Antibody variants against the DNA-binding domain of a bacterial methyltransferase

The starting design is an antibody Fv that sits against a mostly helical surface of its target, a bacterial methylated-DNA-[protein]-cysteine S-methyltransferase DNA binding domain-containing protein. Every structure here is computed, and every binding outcome is inferred from those models without any measurement.

Target sequence: MNKFTERTIKIILSIPAGKIMTYGQIARLAGNPRAARQVVRILHAISHIHHLPWHRVVNAKGEIAIKDDESRFIQVALLKKEGVEFDGNGRILMEKYLNEPDEIDFREKGS

Starting design: VH: QVQLVQSGAEVKKPGASVKVSCKAFGYDLIDFNIHWVRQAPGQGLEWVGWIDFKTGDTNYAQKFQGRVTMTRDTSISTAYMELSRLRSDDTAVYYCARAVAPMNVMVIWGQGTMVTVSS VL: DIQMTQSPSSVSASVGDRVTIACRASESISQYLNWYQQRPGKAPQLLIYAANLLYSGVPSRFSGSGSGTDFTLTINSLQPEDFATYYCQQSYSQPLTFGGGTKLEIK

The two are predicted to dock like this:
Amino acid sequence: MNKFTERTIKIILSIPAGKIMTYGQIARLAGNPRAARQVVRILHAISHIHHLPWHRVVNAKGEIAIKDDESRFIQVALLKKEGVEFDGNGRILMEKYLNEPDEIDFREKGS
Amino acid sequence: QVQLVQSGAEVKKPGASVKVSCKAFGYDLIDFNIHWVRQAPGQGLEWVGWIDFKTGDTNYAQKFQGRVTMTRDTSISTAYMELSRLRSDDTAVYYCARAVAPMNVMVIWGQGTMVTVSS
Amino acid sequence: DIQMTQSPSSVSASVGDRVTIACRASESISQYLNWYQQRPGKAPQLLIYAANLLYSGVPSRFSGSGSGTDFTLTINSLQPEDFATYYCQQSYSQPLTFGGGTKLEIK
């Protein structure tokens, strides 16, 4: 697993319940601000393997980016269960819910 | 609306192989995994494994490792499960299911394929 | 592997009754617990996901609760169509595993 993927996983695991992050934000923090599409691919490929709270990841507009209606409905329900509010256009109140970590330590524990 | 349609019932002898198909209608399949679950007569549900429809990557339950092969053909929106070296305790209904991304929830199920293994 | 234990294995009840089905995981699965209904000769159908979230189109008489290792499915005011087998399933880690099922029969 490459370092961008490892960092992406660590960042996503750090998102508290009731908070969200964006694909672009995660890509930037993982070391490549232009790799938002790679974050989408990582979430898709490994979320069910690593217990990732991928439902806490949305696009820059605060919208659920998943095209599939069933998956989108489930993501909304999970976010609402955590207390996240949506406006009348289906967008998350980003000012209230966006997680803004100052710094993330990517060092692995020694073995 | 998404629908999964499976191939018809199969009768096999011990030692043979069976290949079950699962064809998706409706949504584009690009961003989901197909799971396979079986149910022996009068018994509960048992997870066999899954395939990432986009990449072809697979994960199998240890019990089936070495006997099961899951494949897909993206051009016809079809997933396959092949089980080899069949024995009588492989007699079951085999289901395919589409799991949706949050929480690996199996929302859409095929109708099931009965596989009977008898001598 | 995470073992899922359901109880009871069967229950006999009347239309209008309240039924509670228990599911216990051998280790914590957080809220990664789904409930399915299976009518005879049919594929399973999703009822509840994430322990307590009702899937679209499922009647409100169904409810789920629990977190960690102990979960319940409750059916209020049973209807004739509710007589089926119910399975819990953890989606926390692979292999995905199901409870042994609870057959709900009409008295």
């Amino acid at each position: 697993m490459n370092k961008f993927t490892e960092r992406t996983i660590k960042i996503i695991l750090s998102i508290p319940a009731g908070k969200i992050m964006t694909y672009g934000q995660i890509a930037r923090l993982a070391g490549n601000p232009r790799a938002a599409r790679q974050v989408v691919r990582i979430l898709h490929a490994i979320s069910h393997i690593h217990h990732l709270p991928w439902h806490r990841v949305v696009n820059a507009k605060g919208e659920i980016a998943i095209k599939d209606d069933e998956s989108r409905f489930i993501q909304v329900a999970l976010l609402k269960k955590e207390g996240v509010e949506f406006d009348g256009n289906g967008r998350i109140l980003m000012e209230k819910y966006l997680n803004e970590p100052d710094e993330i330590d990517f060092r692995e524990k020694g073995s | 609306q998404v629908q999964l349609v499976q191939s018809g019932a199969e009768v096999k002898k011990p030692g043979a192989s069976v290949k079950v198909s699962c064809k998706a209608f409706g949504y584009d399949l690009i961003d989901f995994n197909i799971h396979w679950v079986r149910q022996a007569p009068g018994q509960g549900l048992e997870w066999v494994g899954w395939i990432d429809f986009k990449t072809g990557d697979t994960n199998y339950a240890q019990k089936f490792q070495g006997r099961v092969t899951m494949t897909r053909d993206t051009s016809i929106s079809t997933a396959y499960m092949e089980l080899s070296r069949l024995r009588s305790d492989d007699t079951a209904v085999y289901y395919c299911a589409r799991a949706v991304a949050p929480m690996n929830v199996m929302v859409i199920w095929g109708q099931g394929t009965m596989v009977t293994v008898s001598s | 592997d995470i073992q899922m234990t359901q109880s009871p294995s069967s229950v006999s009840a009347s239309v209008g009754d309240r039924v509670t089905i228990a599911c216990r995981a051998s280790e914590s699965i957080s809220q990664y617990l789904n409930w399915y209904q299976q009518r005879p000769g049919k594929a399973p159908q999703l009822l509840i996901y994430a322990a307590n979230l009702l899937y679209s189109g499922v009647p409100s008489r169904f409810s789920g609760s629990g977190s960690g290792t102990d979960f319940t499915l409750t059916i209020n005011s049973l209807q004739p169509e509710d007589f089926a087998t119910y399975y819990c399933q953890q989606s926390y880690s692979q292999p995905l595993t199901f409870g042994g099922g609870t057959k709900l029969e009409i008295k």

Binder residues are marked HC for the heavy chain or LC for the light chain, and unmarked residues belong to the target. Numbering runs sequentially along each chain.

CDR-H3 supplies much of the interface. HC Arg98 forms a salt bridge with Asp68, while the stretch from HC Val100 to HC Asn104 lies against His48, Trp54, Ser71, Ile74 and Leu78. Alongside it, CDR-L2 follows a target helix, with LC Tyr55 hydrogen bonded to Glu70, LC Asn52 hydrogen bonded to Lys81, and LC Leu53 resting on Ala77, Leu78 and Lys81. Each variant is built on and compared with the baseline, meaning the best design so far.

The first variant has phenylalanine in place of HC Pro102, in CDR-H3, and is predicted to bind much more tightly. Proline touches Trp54 and Ile74, whereas phenylalanine nestles among Leu43, His44, Ser47, Trp54 and Ile66, and its backbone hydrogen bonds to that of His48. The ring probably fills a largely hydrophobic pocket that proline is too small to occupy. Neighbours adjust too, with HC Met103 moving from Leu78 to Trp54. This variant becomes the baseline.

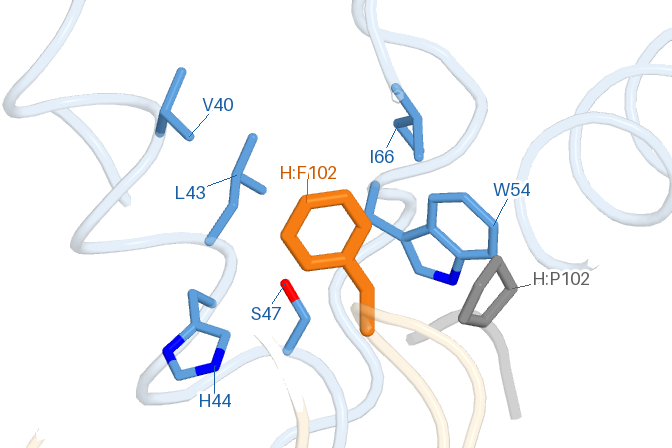
Phenylalanine (orange) in place of HC Pro102 (gray, overlaid on the new pose), with target residues including Leu43, His44, Trp54 and Ile66 in blue. Throughout, dashed lines are the polar contacts of just the one model drawn; a bond that most other predictions lack is treated as absent in the text.

Phenylalanine in place of HC Asn104, together with valine in place of LC Leu54, is predicted to weaken binding. The new CDR-H3 ring still lies against His48, while in CDR-L2 the valine gives up leucine's faint contact with Phe73. Elsewhere, LC Ala50 gains a backbone hydrogen bond to Lys81, but those from HC Asn33 to His48 and from HC Ala101 to Ser71 disappear. Neither mutation can be blamed alone, and neither is kept.

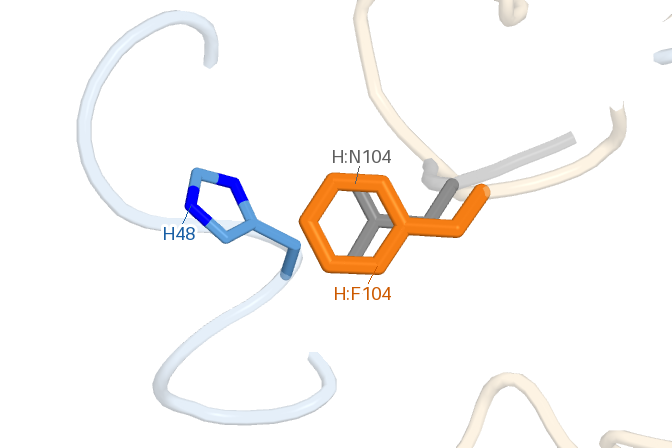
Phenylalanine in place of HC Asn104, beside target His48.

Tyrosine in place of LC Leu54 gives a predicted loss. Both side chains only graze Phe73, and HC Asp31 exchanges its backbone hydrogen bond to His44 for simple packing. These small shifts offer no clear explanation, and the leucine stays.

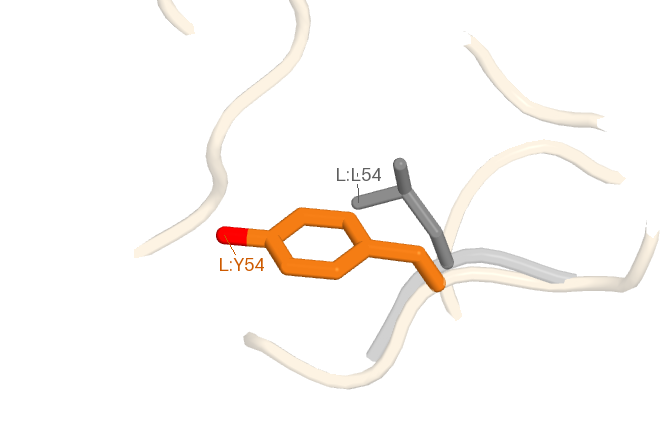
Tyrosine in place of LC Leu54, with no target residue near enough to show.

With tryptophan in place of LC Asn52, in CDR-L2, the antibody is predicted to bind more weakly. Asparagine hydrogen bonds to Lys81, while tryptophan merely leans on it. The indole has no oxygen to accept a hydrogen bond from lysine's charged tip, and its extra surface apparently does not compensate. The baseline stands.

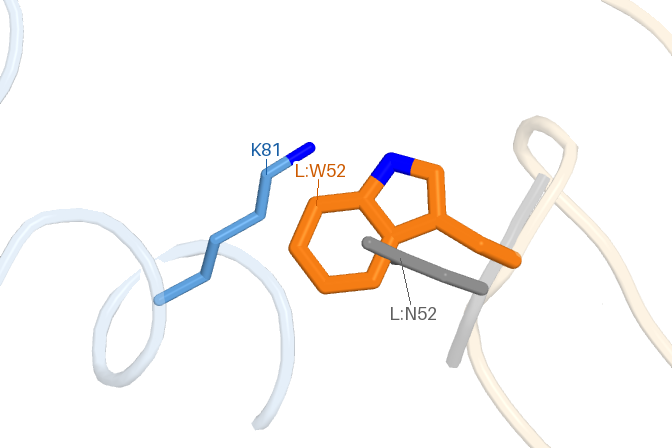
Tryptophan in place of LC Asn52, next to target Lys81.

Asparagine in place of LC Tyr49, a framework residue just before CDR-L2, is predicted to strengthen binding. Old and new side chains both rest on Ile74, so the contacts do not reveal why. One possibility is that a smaller residue lets the light chain settle more comfortably against the helix. The mutation joins HC Phe102 in the baseline.

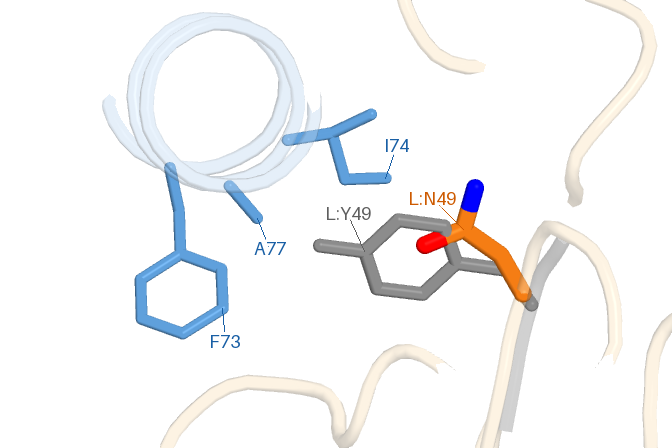
Asparagine in place of LC Tyr49, with target Phe73, Ile74 and Ala77.

Phenylalanine in place of LC Leu54 brings a large predicted loss and is dropped. Like leucine, it hardly reaches Phe73, leaving the result unexplained by contacts. Since tyrosine also fares poorly, as does the pair containing valine, leucine may help maintain the shape of CDR-L2.

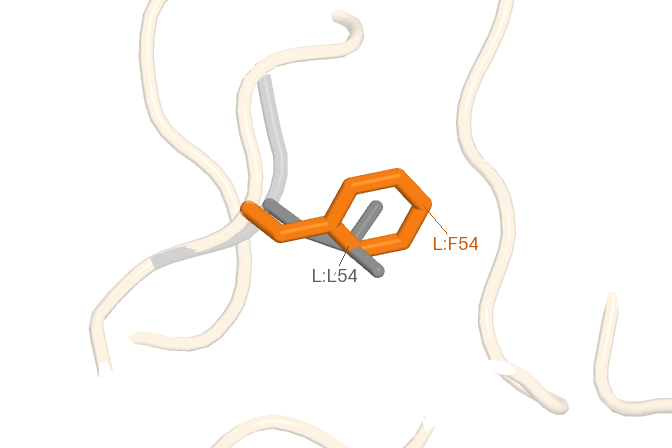
Phenylalanine in place of LC Leu54, with no target residue within drawing range.

A variant with tyrosine in place of LC Leu53 is predicted to bind much more weakly. This CDR-L2 position meets Ala77, Leu78 and Lys81 both before and after. Having the same partners need not mean fitting equally well, and a long, rigid ring with a hydroxyl may suit this mostly aliphatic patch less than leucine does. Leucine is retained.

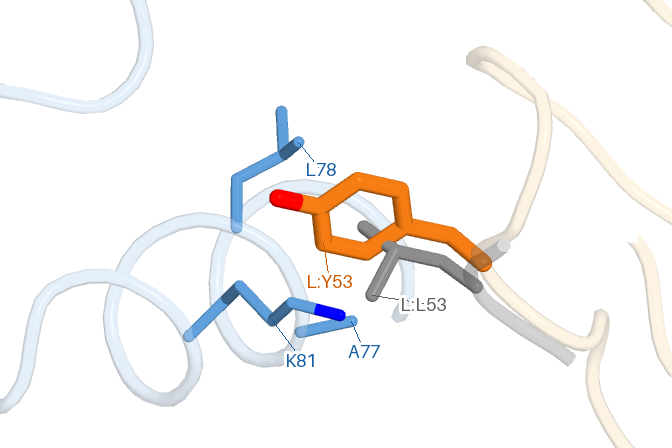
Tyrosine in place of LC Leu53, against target Ala77, Leu78 and Lys81.

Threonine in place of HC Ala101, in CDR-H3, leaves predicted binding about the same. The backbone hydrogen bond to Ser71 survives, and threonine adds contact with His44, as does HC Asp31, while HC Val100 parts from Glu70. There seems to be room for a slightly larger side chain but no net reward, so alanine remains.

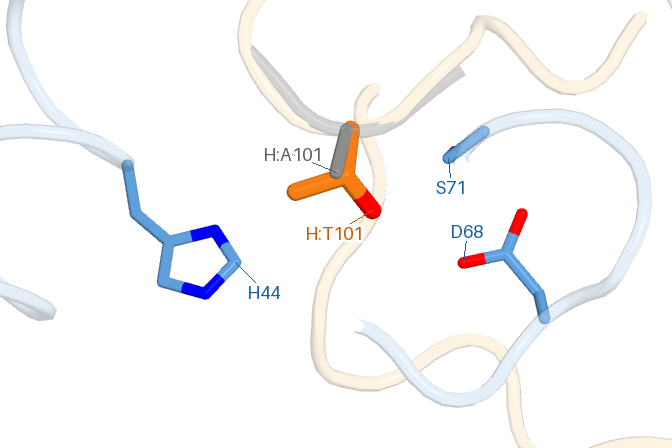
Threonine in place of HC Ala101, among target His44, Asp68 and Ser71.

Leucine in place of HC Asp31, in CDR-H1, is predicted to weaken binding. In the current baseline the aspartate only brushes His44. The leucine's backbone hydrogen bonds to that histidine, as does HC Asp52, but HC Lys54 now sits near the similarly charged Arg41, and HC Val100 loses Glu70. Repulsion and lost packing may outweigh the new bonds. The mutation is set aside.

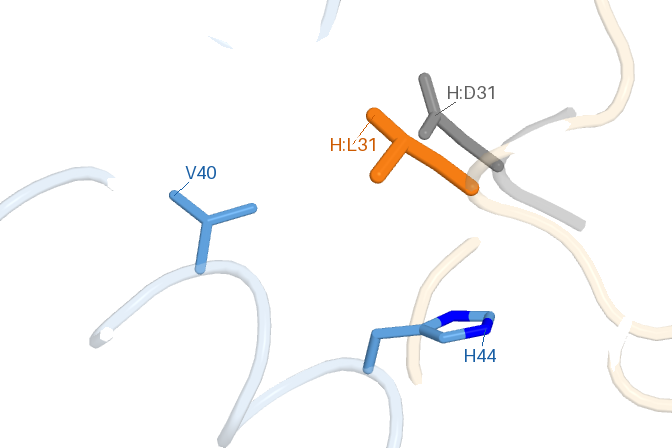
Leucine in place of HC Asp31, near target Val40 and His44.

Combining histidine in place of HC Ile108 with proline in place of LC Leu53 produces a predicted loss. At the end of CDR-H3, histidine preserves the packing against Glu70 and adds a hydrogen bond to it. Proline keeps Lys81 but no longer covers Ala77 or Leu78, and LC Asn52 loses its hydrogen bond to Lys81. The disturbance in CDR-L2 is a plausible cause, although the pair does not separate the two effects. Neither is carried forward.

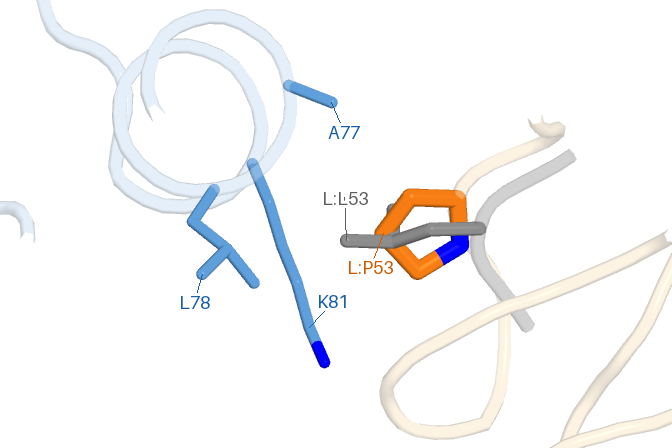
Proline in place of LC Leu53, with target Ala77, Leu78 and Lys81.

With glycine in place of LC Tyr55, the design is predicted to bind more weakly. The tyrosine of CDR-L2 spreads across Glu70, Phe73 and Ile74, whereas glycine retains just a trace of contact with Phe73. HC Ile108 also comes away from Glu70. Removing the ring presumably leaves this part of the helix uncovered, and the baseline is unchanged.

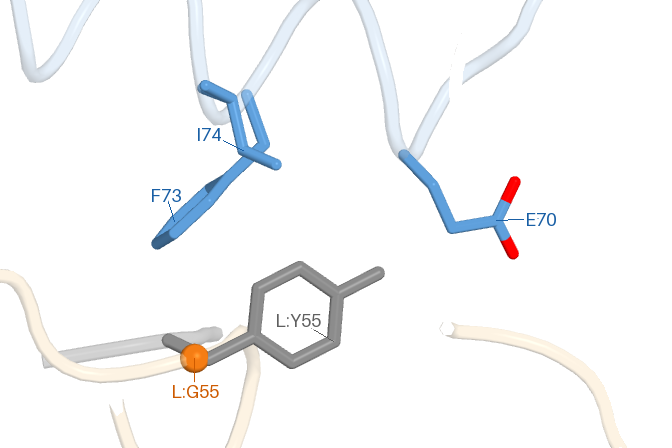
Glycine in place of LC Tyr55, facing target Glu70, Phe73 and Ile74.

Glutamate in place of LC Tyr55 is predicted to weaken binding greatly. The ring's packing is again lost, and now a negative charge lies close to Glu70. That repulsion could explain why glutamate costs more than glycine, despite added packing of HC Asp31 with His44 and HC Phe102 with Ser47. Tyrosine stays.

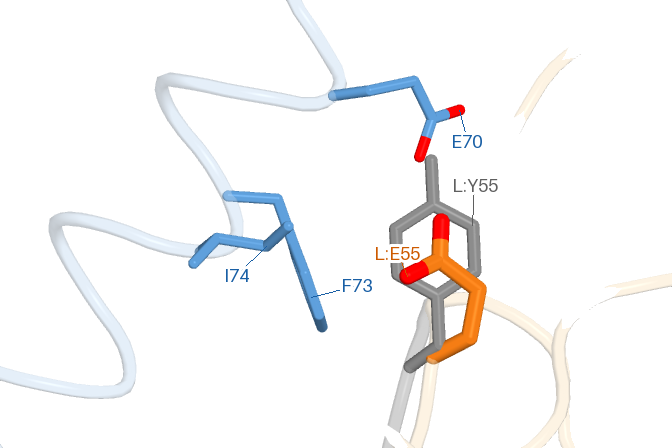
Glutamate in place of LC Tyr55, alongside target Glu70, Phe73 and Ile74.

Methionine in place of HC Asn104 makes no appreciable difference to predicted binding. Either residue lies against His48. HC Asp52 gains a hydrogen bond to His44 and HC Ala101 reaches Ile66, but the backbone bond between HC Phe102 and His48 is lost. These changes may roughly cancel, and the baseline keeps asparagine.

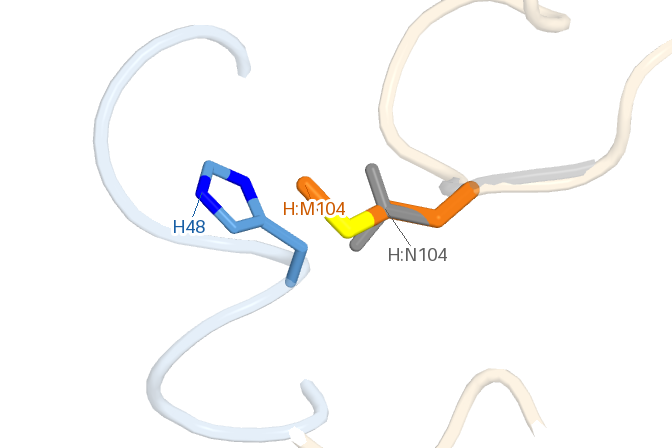
Methionine in place of HC Asn104, beside target His48.

A variant with aspartate in place of LC Ser56, at the end of CDR-L2, is predicted to bind about as tightly as the baseline. Both small polar residues touch Phe73, and the added charge finds no new partner, which may be why it matters so little. It is not adopted.

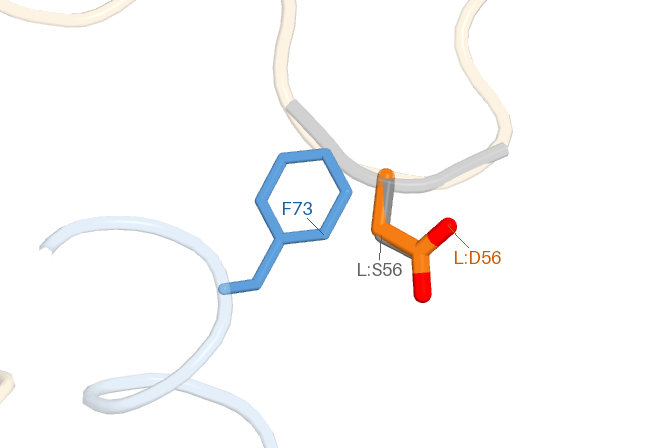
Aspartate in place of LC Ser56, next to target Phe73.

Glutamate in place of HC Phe102, paired with alanine in place of LC Gln94, gives a large predicted loss. The antibody can no longer be placed reliably on the target, so only the old contacts are informative. Phenylalanine sits among Leu43, His44, Trp54 and Ile66, while the CDR-L3 glutamine just skims His48 and Ile49. Putting a charge into the hydrophobic pocket seems the likelier cause, though this variant does not isolate it. Both mutations are discarded.

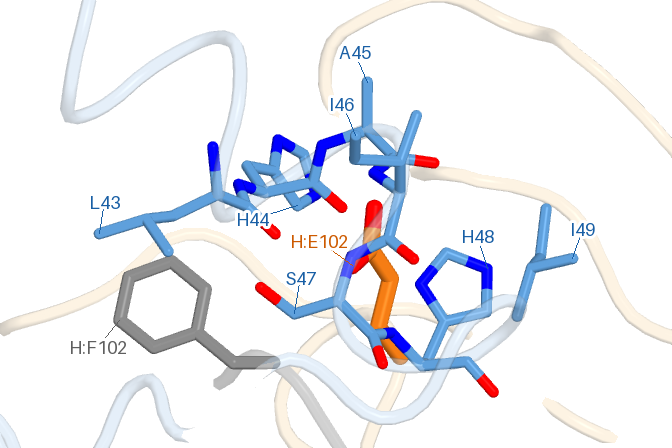
Glutamate in place of HC Phe102, overlaid on the baseline pose, with target residues Leu43 through Ile49.

Glycine in place of HC Arg98 is predicted to weaken binding severely. From the base of CDR-H3, arginine forms salt bridges with Asp68 and Glu70. The variant's modelled position is too uncertain for new contacts to be read. Glycine removes the positive charge facing this acidic patch and may also loosen the loop, so either effect could contribute. Arginine is retained.

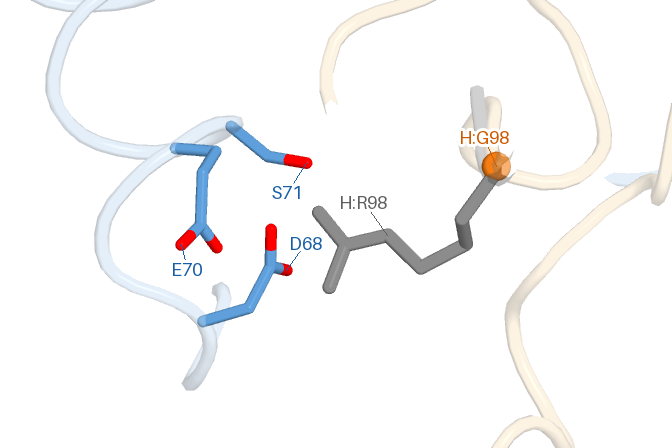
Glycine in place of HC Arg98, overlaid on the baseline pose, with target Asp68, Glu70 and Ser71.

With isoleucine in place of LC Gln94, predicted binding is essentially unchanged. Glutamine's marginal contact with His48 and Ile49 gives way to no consistent contact at all. HC Asp31 picks up packing with His44 and HC Asn104 a hydrogen bond to the His48 backbone, without evident benefit. This CDR-L3 position appears peripheral, and glutamine remains.

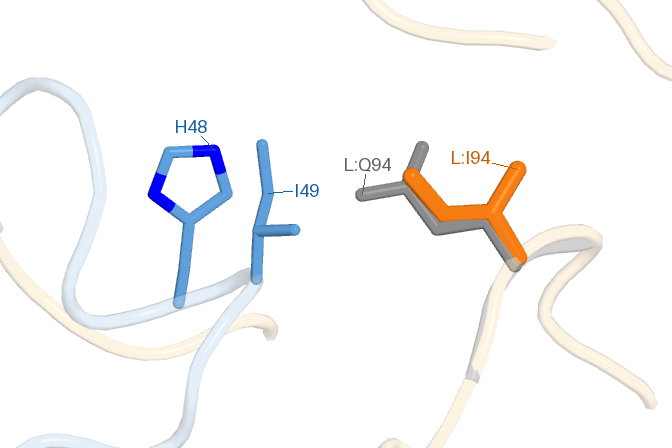
Isoleucine in place of LC Gln94, near target His48 and Ile49.

Tyrosine in place of HC Asn33, together with tyrosine in place of LC Ser91, yields a predicted gain. In CDR-H1, asparagine offers only a hydrogen bond to His48. Tyrosine also makes that bond, adds another to the His44 backbone and lies against both histidines. In CDR-L3, the new tyrosine has as little contact with His51 as serine does. Elsewhere, HC Asp52 engages His44 and the HC Phe102 backbone bonds to Ser47, while LC Asn49 and LC Tyr92 lose their packing with Ile74 and His51, respectively. The contacts suggest that a ring with a hydroxyl suits the histidines, but the gain can be assigned only to the pair. Both enter the baseline.

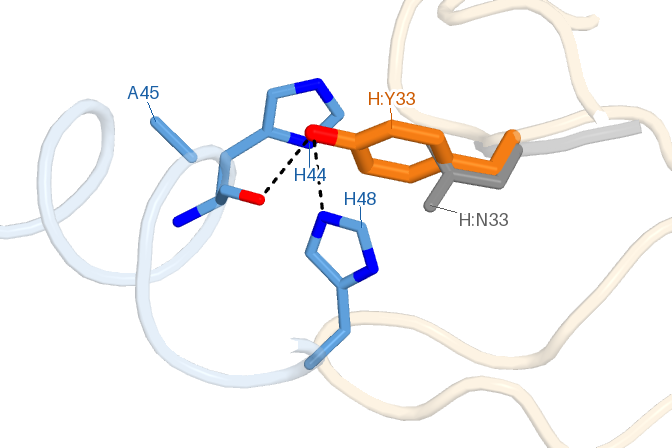
Tyrosine in place of HC Asn33, with target His44, Ala45 and His48.

The best design overall therefore carries HC Tyr33, HC Phe102, LC Asn49 and LC Tyr91. It is predicted to bind much more tightly than the starting design, and its interface is modelled with confidence.

Final design: VH: QVQLVQSGAEVKKPGASVKVSCKAFGYDLIDFYIHWVRQAPGQGLEWVGWIDFKTGDTNYAQKFQGRVTMTRDTSISTAYMELSRLRSDDTAVYYCARAVAFMNVMVIWGQGTMVTVSS VL: DIQMTQSPSSVSASVGDRVTIACRASESISQYLNWYQQRPGKAPQLLINAANLLYSGVPSRFSGSGSGTDFTLTINSLQPEDFATYYCQQYYSQPLTFGGGTKLEIK

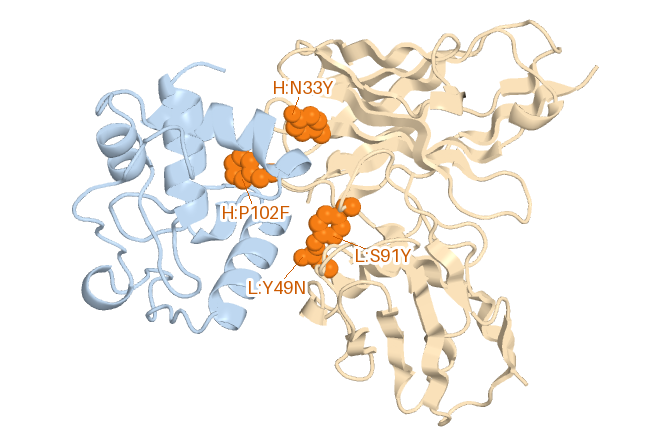
The whole final complex, with the target in pale blue, the binder in pale orange and the side chains that differ from the start as orange spheres.

For this target, the predictions favor a large hydrophobic ring at HC position 102, seated among Leu43, His44, Trp54 and Ile66, and a positive side chain at HC position 98, facing Asp68 and Glu70. Along the helix that runs through Glu70 and Lys81, they favor an aromatic residue at LC position 55, a compact aliphatic one at LC position 53 and a hydrogen bond acceptor at LC position 52. Asparagine is preferred to tyrosine at LC position 49. Tyrosine at HC position 33, against His44 and His48, is favored in combination with LC Tyr91.

The models tolerate the single mutations tried at HC positions 101 and 104 and LC positions 56 and 94, but show no benefit from them. They argue against a negative charge beside Glu70 and probably in the hydrophobic pocket, against stripping HC Arg98 or LC Tyr55 down to glycine, and against leucine in place of HC Asp31. They also disfavor bulky aromatic rings at LC positions 52 to 54, including in place of LC Leu54, which is worth preserving even though it scarcely meets the target.